Scientist: The target is a DUF4160 domain-containing protein: MGQIAFLRMFMLVSVPTDVNDNRRHLHVFRKGGRHLHSAAKIWIEKNGEPCVEIAESTLSAKENNLLVEAIRRHWNFINDQITKTFNGEKTMVKNIEK

The starting antibody Fv, numbered sequentially along its heavy (HC) and light (LC) chains, is: VH: QVQLQESGPGLVKPSETLSLTCTVSGFSLTNYGLHWVRQAPGKGLEWLGVITAYGITRYNTPFTSRLTISVDTSKNQFSLKLSSVTAADTAVYYCARLATPSDAHWGQGTLVTVSS VL: EIVLTQSPDFQSVTPKEKVTITCRASQHVGGFLHWYQQKPDQSPKLLIKHANQLQSGIPSRFSGSGSGTDFTLTINSLEAEDAATYYCQQHSVSSITFGQGTKLEIK

Computed backbone of the complex, before any changes:
Amino acid sequence: MGQIAFLRMFMLVSVPTDVNDNRRHLHVFRKGGRHLHSAAKIWIEKNGEPCVEIAESTLSAKENNLLVEAIRRHWNFINDQITKTFNGEKTMVKNIEK
Amino acid sequence: QVQLQESGPGLVKPSETLSLTCTVSGFSLTNYGLHWVRQAPGKGLEWLGVITAYGITRYNTPFTSRLTISVDTSKNQFSLKLSSVTAADTAVYYCARLATPSDAHWGQGTLVTVSS
Amino acid sequence: EIVLTQSPDFQSVTPKEKVTITCRASQHVGGFLHWYQQKPDQSPKLLIKHANQLQSGIPSRFSGSGSGTDFTLTINSLEAEDAATYYCQQHSVSSITFGQGTKLEIK
Repeated sequence: MGQIAFLRMFMLVSVPTDVNDNRRHLHVFRKGGRHLHSAAKIWIEKNGEPCVEIAESTLSAKENNLLVEAIRRHWNFINDQITKTFNGEKTMVKNIEK
Repeated sequence: QVQLQESGPGLVKPSETLSLTCTVSGFSLTNYGLHWVRQAPGKGLEWLGVITAYGITRYNTPFTSRLTISVDTSKNQFSLKLSSVTAADTAVYYCARLATPSDAHWGQGTLVTVSS
Repeated sequence: EIVLTQSPDFQSVTPKEKVTITCRASQHVGGFLHWYQQKPDQSPKLLIKHANQLQSGIPSRFSGSGSGTDFTLTINSLEAEDAATYYCQQHSVSSITFGQGTKLEIK
């Protein structure tokens, strides 16, 4: 698992995947939570172009909007960290609130 | 300067284990995924697998039963072992740090021939 | 597995002509496709990353284009030193694949 960003109490994680799930995305977890599943799954591209949209979420609309806007602001960083995860490189974790 | 250098025996008998070492310098092994790629004479490039910065291995599907990639950080080395080789495993073997936001870096390659 | 199919497999080309090599992916790979040049008895050399980003030190006669499934490497005004085999490589997923290669020879 590649932790790549945090926003307040959320940790954003990239998981290396096979060809069956090849649309780039993030999983969102609450810090300190003991959940078996992520609180949200967020697409970050569509057909290789930047496109941030919720795939699944148990979060509030306000929380979803906060995450989507933060991911958009830091899109290039996030996309680069996903590539590093796929290539097996060590990722950086960045605060994306601002 | 980033450098990768393959070493190992150039000749391996069928059914034995092919063992190669890649010695690296100019970067920290613990920050990068280290890949093995091979190329049979006159053929294309074939990705074998990676050992990640976190020590996790991923292998190309045809090799999952025969391939082992490992790292020795105290020696700045990572290794490939391919068991039960046949003539089809004759190839130039490259170690590499492949394309990411960082530039790709390849070793010079070493030919391994599988022959009686 | 994401299969990359290059076209043509082989081409003999007159110097100073324009050369176009294509790479087609069996699944969408976005912009996460890279081009390598390999001369005889040498390691592969990265030319272009992310479909269209020319690497430092690569002549401007090389360019790349495309996204999704269809990608093109273009060499404007071919030089004799460009005789090589060219490979595309995808990095859209955690497993890596290469195209089968395109060999260019100079007439």

All structures and binding outcomes here are computed predictions, not measurements.

What's the effect of HC Y54T + LC H28S on binding?

Colleague: Negative, by prediction, so the start remains the reference. HC Y54 rests against target K90, while LC H28 touches target N47 and hydrogen-bonds to its backbone. The mutant cannot be placed reliably, so its contacts offer no explanation.

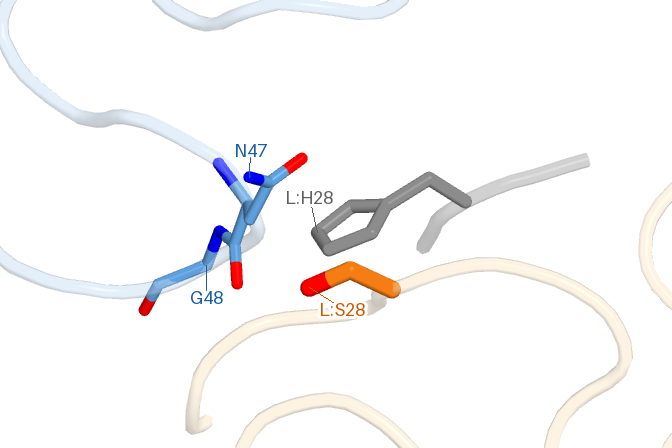
LC H28S near target N47 and G48, with the old side chain gray, the new one orange and target residues blue. Dashes in these pictures mark polar contacts in a single prediction; only those that persist from model to model count as bonds in the text.

Scientist: Would HC T52D + LC F32Y bind better or worse than the reference?

Colleague: Far better in the model, and it becomes the reference. LC Y32 keeps the ring against target R24 and turns a contact with N79 into a hydrogen bond, plausibly through its added hydroxyl. HC residue 52 meets target G88 either way, and HC R58 gains a bond to the target's T85 backbone. Neither mutation can take sole credit.

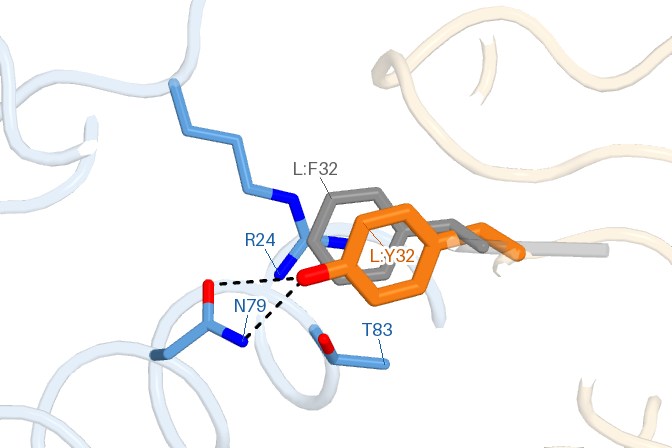
LC F32Y beside target R24, N79 and T83.

Scientist: Should HC N31K + LC S94F be avoided?

Colleague: Yes, predicted binding drops. LC F94 spreads across target V15, D18 and V19 as well as P16 and F86, but loses serine's bond to the P16 backbone. HC K31 keeps the backbone bond to target K90. The ring may be too bulky for this loop.

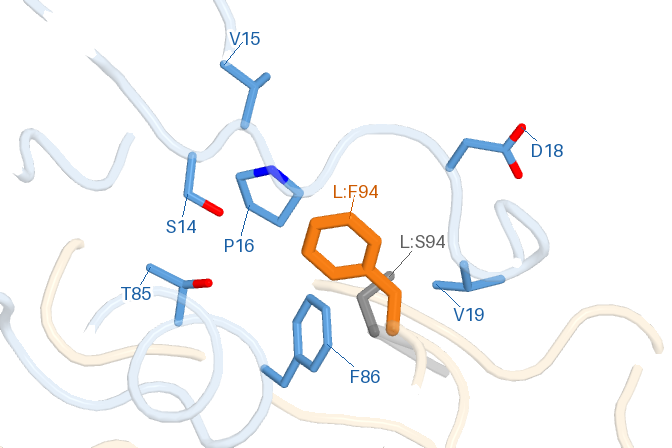
LC S94F among target V15, P16, D18, V19 and F86.

Scientist: What happens to affinity with HC T100S + LC S92N + LC S94A?

Colleague: Predicted affinity rises, and all three carry forward. LC N92 makes a backbone hydrogen bond to target R24, which serine only grazes. HC S100 leaves target T83 but still bonds to N87, and its neighbours gain contacts with target E89, perhaps because the smaller residue lets the loop settle. LC A94 stays against target P16 and F86, without serine's hydrogen bond.

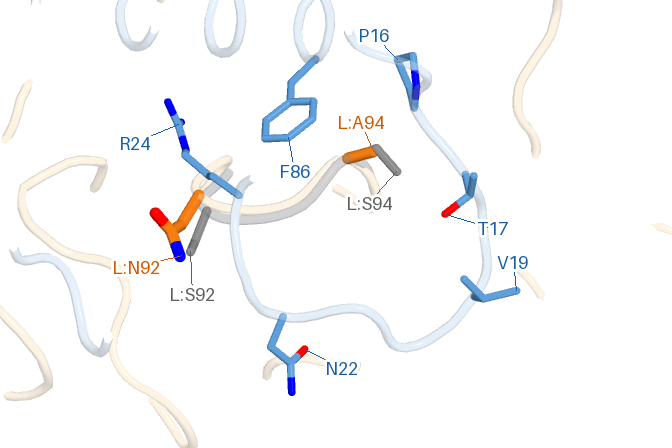
LC S92N + LC S94A near target P16, R24 and F86.

Scientist: Is HC N31D + LC N92S + LC V93G a gain or a loss?

Colleague: A predicted wash, so the reference stands. Bonds to target K90 and R24 survive, presumably because they use the binder's backbone. LC G93 gives up valine's packing against target N22. New contacts elsewhere with target V19 and N22 may offset losses at N87 and E89.

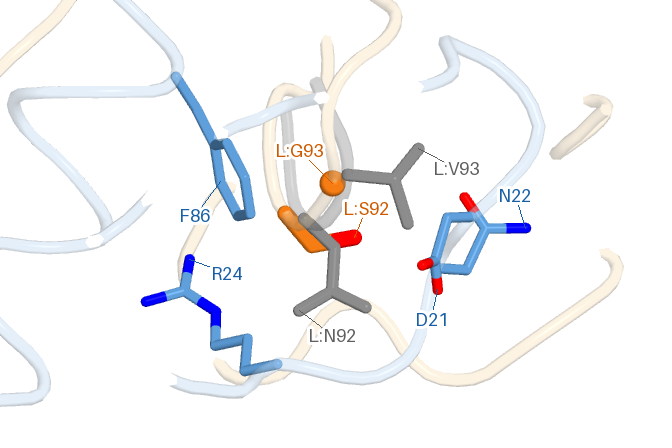
LC N92S + LC V93G near target D21, N22, R24 and F86.

Scientist: How does HC N31D + HC Y54L + LC Y32W affect binding?

Colleague: Negatively, the model says. HC L54 loses tyrosine's packing against target K90 and both bonds to T91. LC W32 hydrogen-bonds to target T83 instead of N79, while HC D31 retains the backbone bond. Either ring's replacement could be responsible.

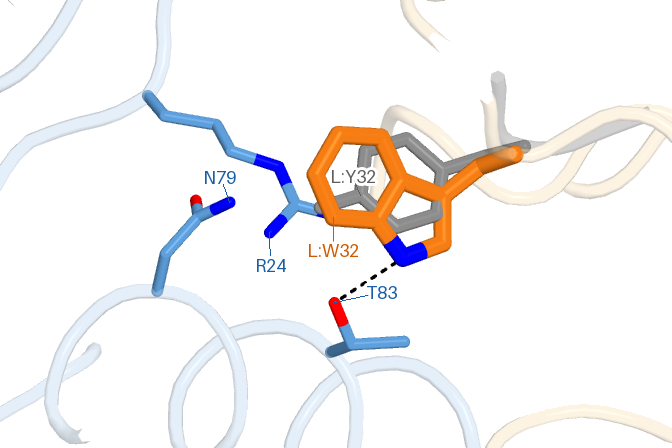
LC Y32W beside target R24, N79 and T83.

Scientist: Does HC P101S + HC S102G bind better or worse?

Colleague: Neither; it is predicted to match the reference, which stays. Proline's packing against target K84 and E89 disappears, as do serine's bonds to E89 and several nearby bonds to N87. HC S100 picks up target T83, K84 and E89, so the more flexible loop may compensate.

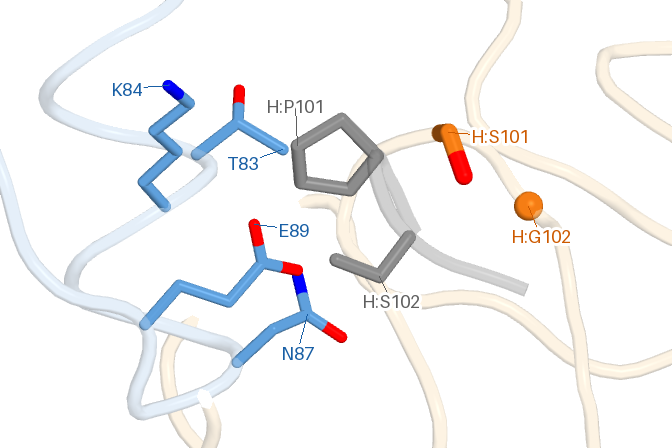
HC P101S + HC S102G near target T83, K84, N87 and E89.

Scientist: Is HC P101L + LC H28N one to avoid?

Colleague: Not necessarily; it is modelled as neutral and isn't kept. Leucine lies along the target helix at D80, T83 and K84, where proline meets K84 and E89. LC N28 keeps touching target N47 and adds a bond to its backbone. The exchanges apparently balance.

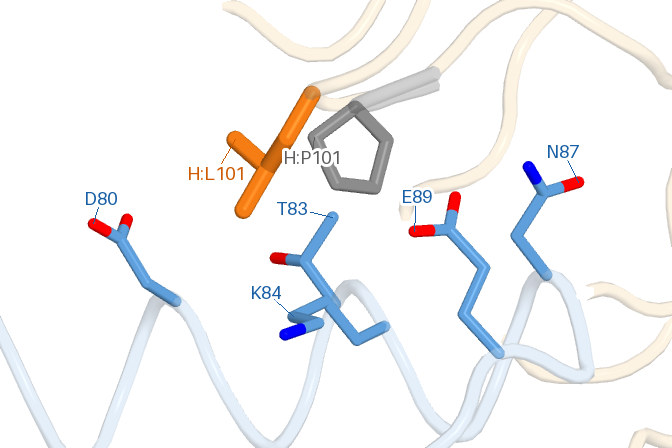
HC P101L near target D80, T83, K84 and E89.

Scientist: How does affinity respond to HC D52E + HC L98F + LC Y32F?

Colleague: Computed affinity falls sharply. Without the hydroxyl, LC F32 retains target R24 but loses N79 and T83. Target N87 loses hydrogen bonds from HC positions 35, 98 and 100, suggesting that the bulkier HC F98 disturbs this cluster. HC E52 still meets target G88.

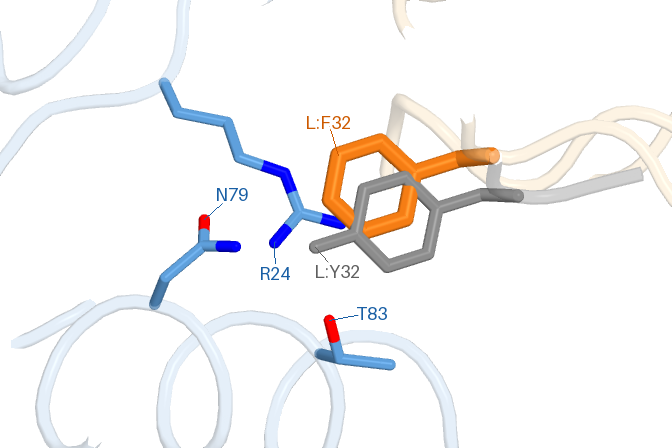
LC Y32F beside target R24, N79 and T83.

Scientist: Would you call HC Y54W + HC R58A a gain or a loss?

Colleague: A large predicted loss. HC R58 lies against target P16 and F86 and bonds to the T85 and F86 backbones; alanine has neither the reach nor the donor groups. HC W54 keeps target K90 but loses the T91 bonds.

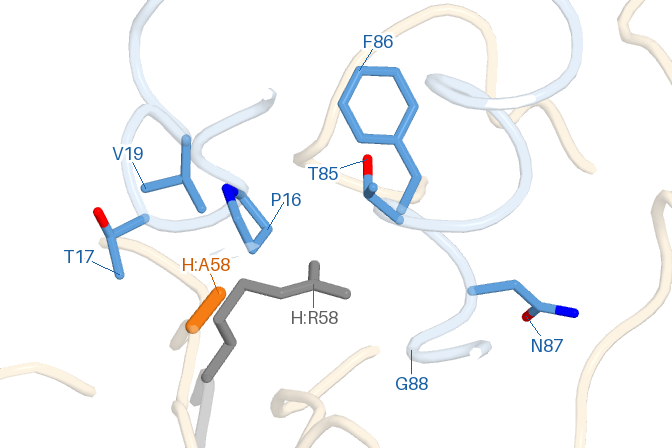
HC R58A near target P16, T85 and F86.

Scientist: What's the effect of HC Y54I + HC A99H?

Colleague: Strongly negative in the prediction. HC I54 loses target K90 and T91. Where alanine merely brushes target N87, HC H99 bonds to target E89, but its neighbours lose contacts with target K84, N87 and E89, possibly through crowding.

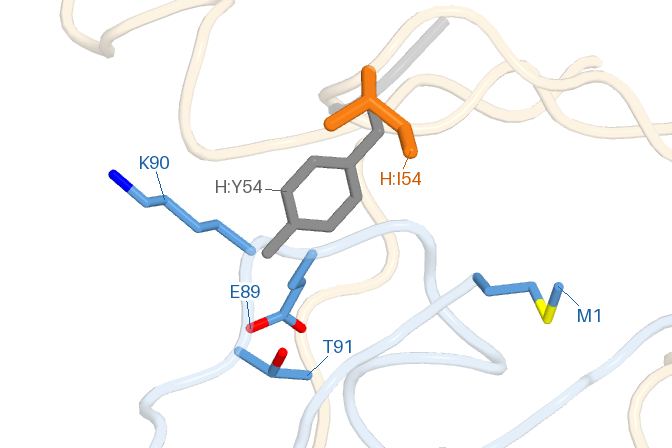
HC Y54I near target M1, K90 and T91.

Scientist: Would HC Y32W + HC Y59N bind better or worse?

Colleague: Worse, as modelled. Either ring at HC 32 rests against target E89, and neither residue at HC 59 steadily touches the target. Beyond a lost backbone bond from HC S102 to target E89, the contacts explain little.

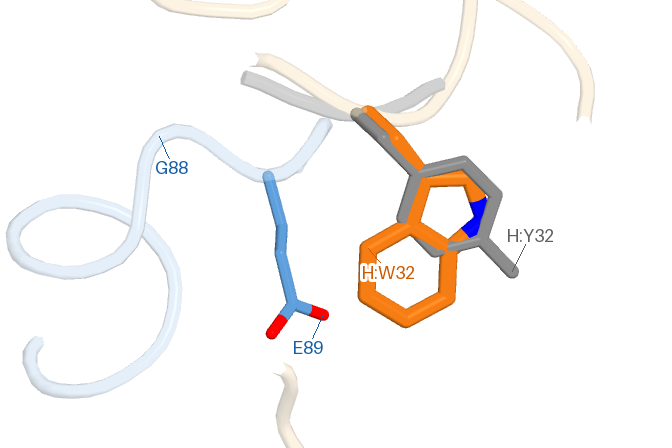
HC Y32W beside target G88 and E89.

Scientist: Should I avoid HC G33H + LC Y32Q?

Colleague: Yes, expected binding drops steeply. HC G33 pairs backbone to backbone with target G88, and LC Y32 engages target R24, N79 and T83. Histidine may obstruct that close approach, and glutamine removes a ring, but the mutant's placement is too uncertain to tell.

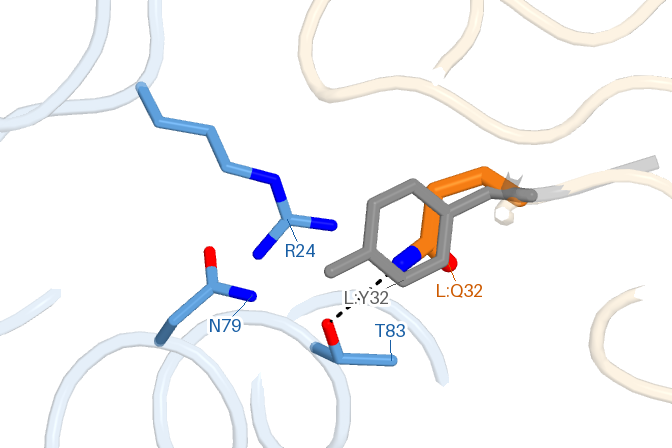
LC Y32Q near target R24, N79 and T83.

Scientist: What happens to affinity with LC H91N + LC A94S?

Colleague: Predicted affinity rises, making this the reference. LC S94 adds a hydrogen bond to the target's P16 backbone while still fitting against P16 and F86. LC N91 only skims the target, giving up histidine's contact with T83. The added bond may help, though its contribution isn't isolated.

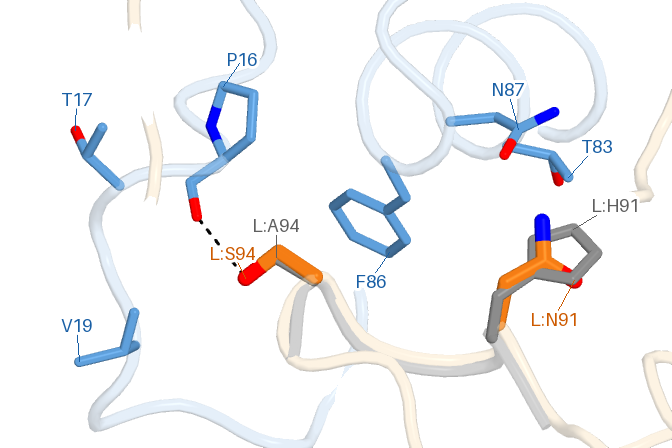
LC H91N + LC A94S near target P16, T83, F86 and N87.

Scientist: Is HC Y54D + LC H28S a gain or a loss?

Colleague: Seemingly neither in the model, so the reference holds. HC D54 loses target K90 and T91. LC S28 loses target E45 and G48 but bonds to the N47 backbone. The contacts don't explain why this costs so little.

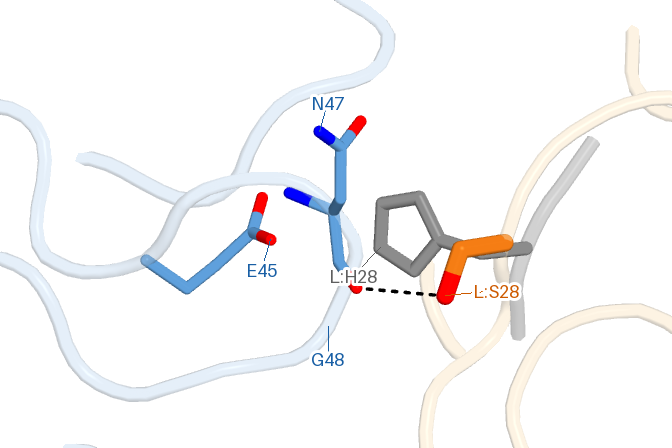
LC H28S beside target E45, N47 and G48.

Scientist: What effect does HC S102R + LC Q27N have?

Colleague: A strongly negative one, by prediction. Arginine replaces serine's hydrogen bonds to target E89 with a salt bridge, but sits near target K84, whose positive charge probably repels it. Bonds to target N87 also disappear, and the shorter LC N27 loses glutamine's bond to target N22.

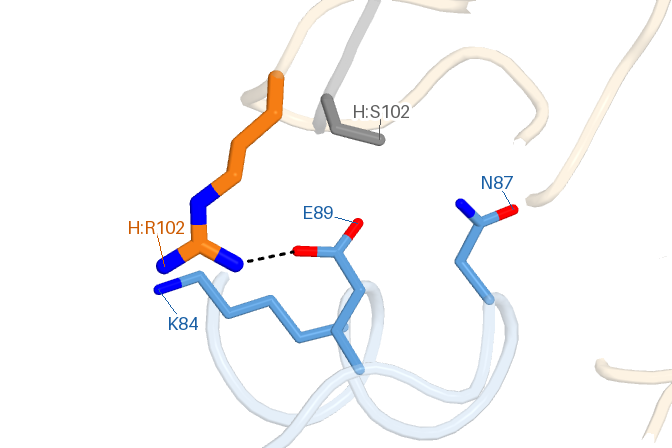
HC S102R near target K84, N87 and E89.

Scientist: Which design comes out best overall?

Colleague: The one carrying HC T52D + HC T100S + LC F32Y + LC H91N + LC S92N, predicted to bind far better than the start: VH: QVQLQESGPGLVKPSETLSLTCTVSGFSLTNYGLHWVRQAPGKGLEWLGVIDAYGITRYNTPFTSRLTISVDTSKNQFSLKLSSVTAADTAVYYCARLASPSDAHWGQGTLVTVSS VL: EIVLTQSPDFQSVTPKEKVTITCRASQHVGGYLHWYQQKPDQSPKLLIKHANQLQSGIPSRFSGSGSGTDFTLTINSLEAEDAATYYCQQNNVSSITFGQGTKLEIK

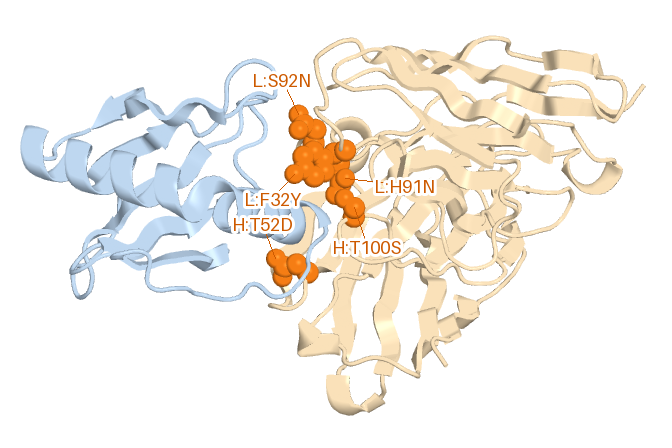
The whole final complex, with the target pale blue, the binder pale orange and side chains differing from the start as orange spheres.

Scientist: What does this target want from a binder?

Colleague: The predictions favor a close hydrogen-bonded fit along target N87 to K90, through HC H35 and the backbones of HC N31, G33, A53, L98, S100 and S102. They favor tyrosine at LC 32, offering a ring to target R24 and a hydroxyl to N79; a long donor, HC R58, for the target's T85 and F86 backbones; and a small residue at LC 94 against target P16. HC Y54 supplies bonds to target T91, although one mutant with aspartate there holds level.

They disfavor added bulk at HC 33, 98 and 99 or LC 94, and positive charge near target K84, while HC 101 and LC 93 appear tolerant. Since every mutant combines mutations, these single-position preferences remain inferences.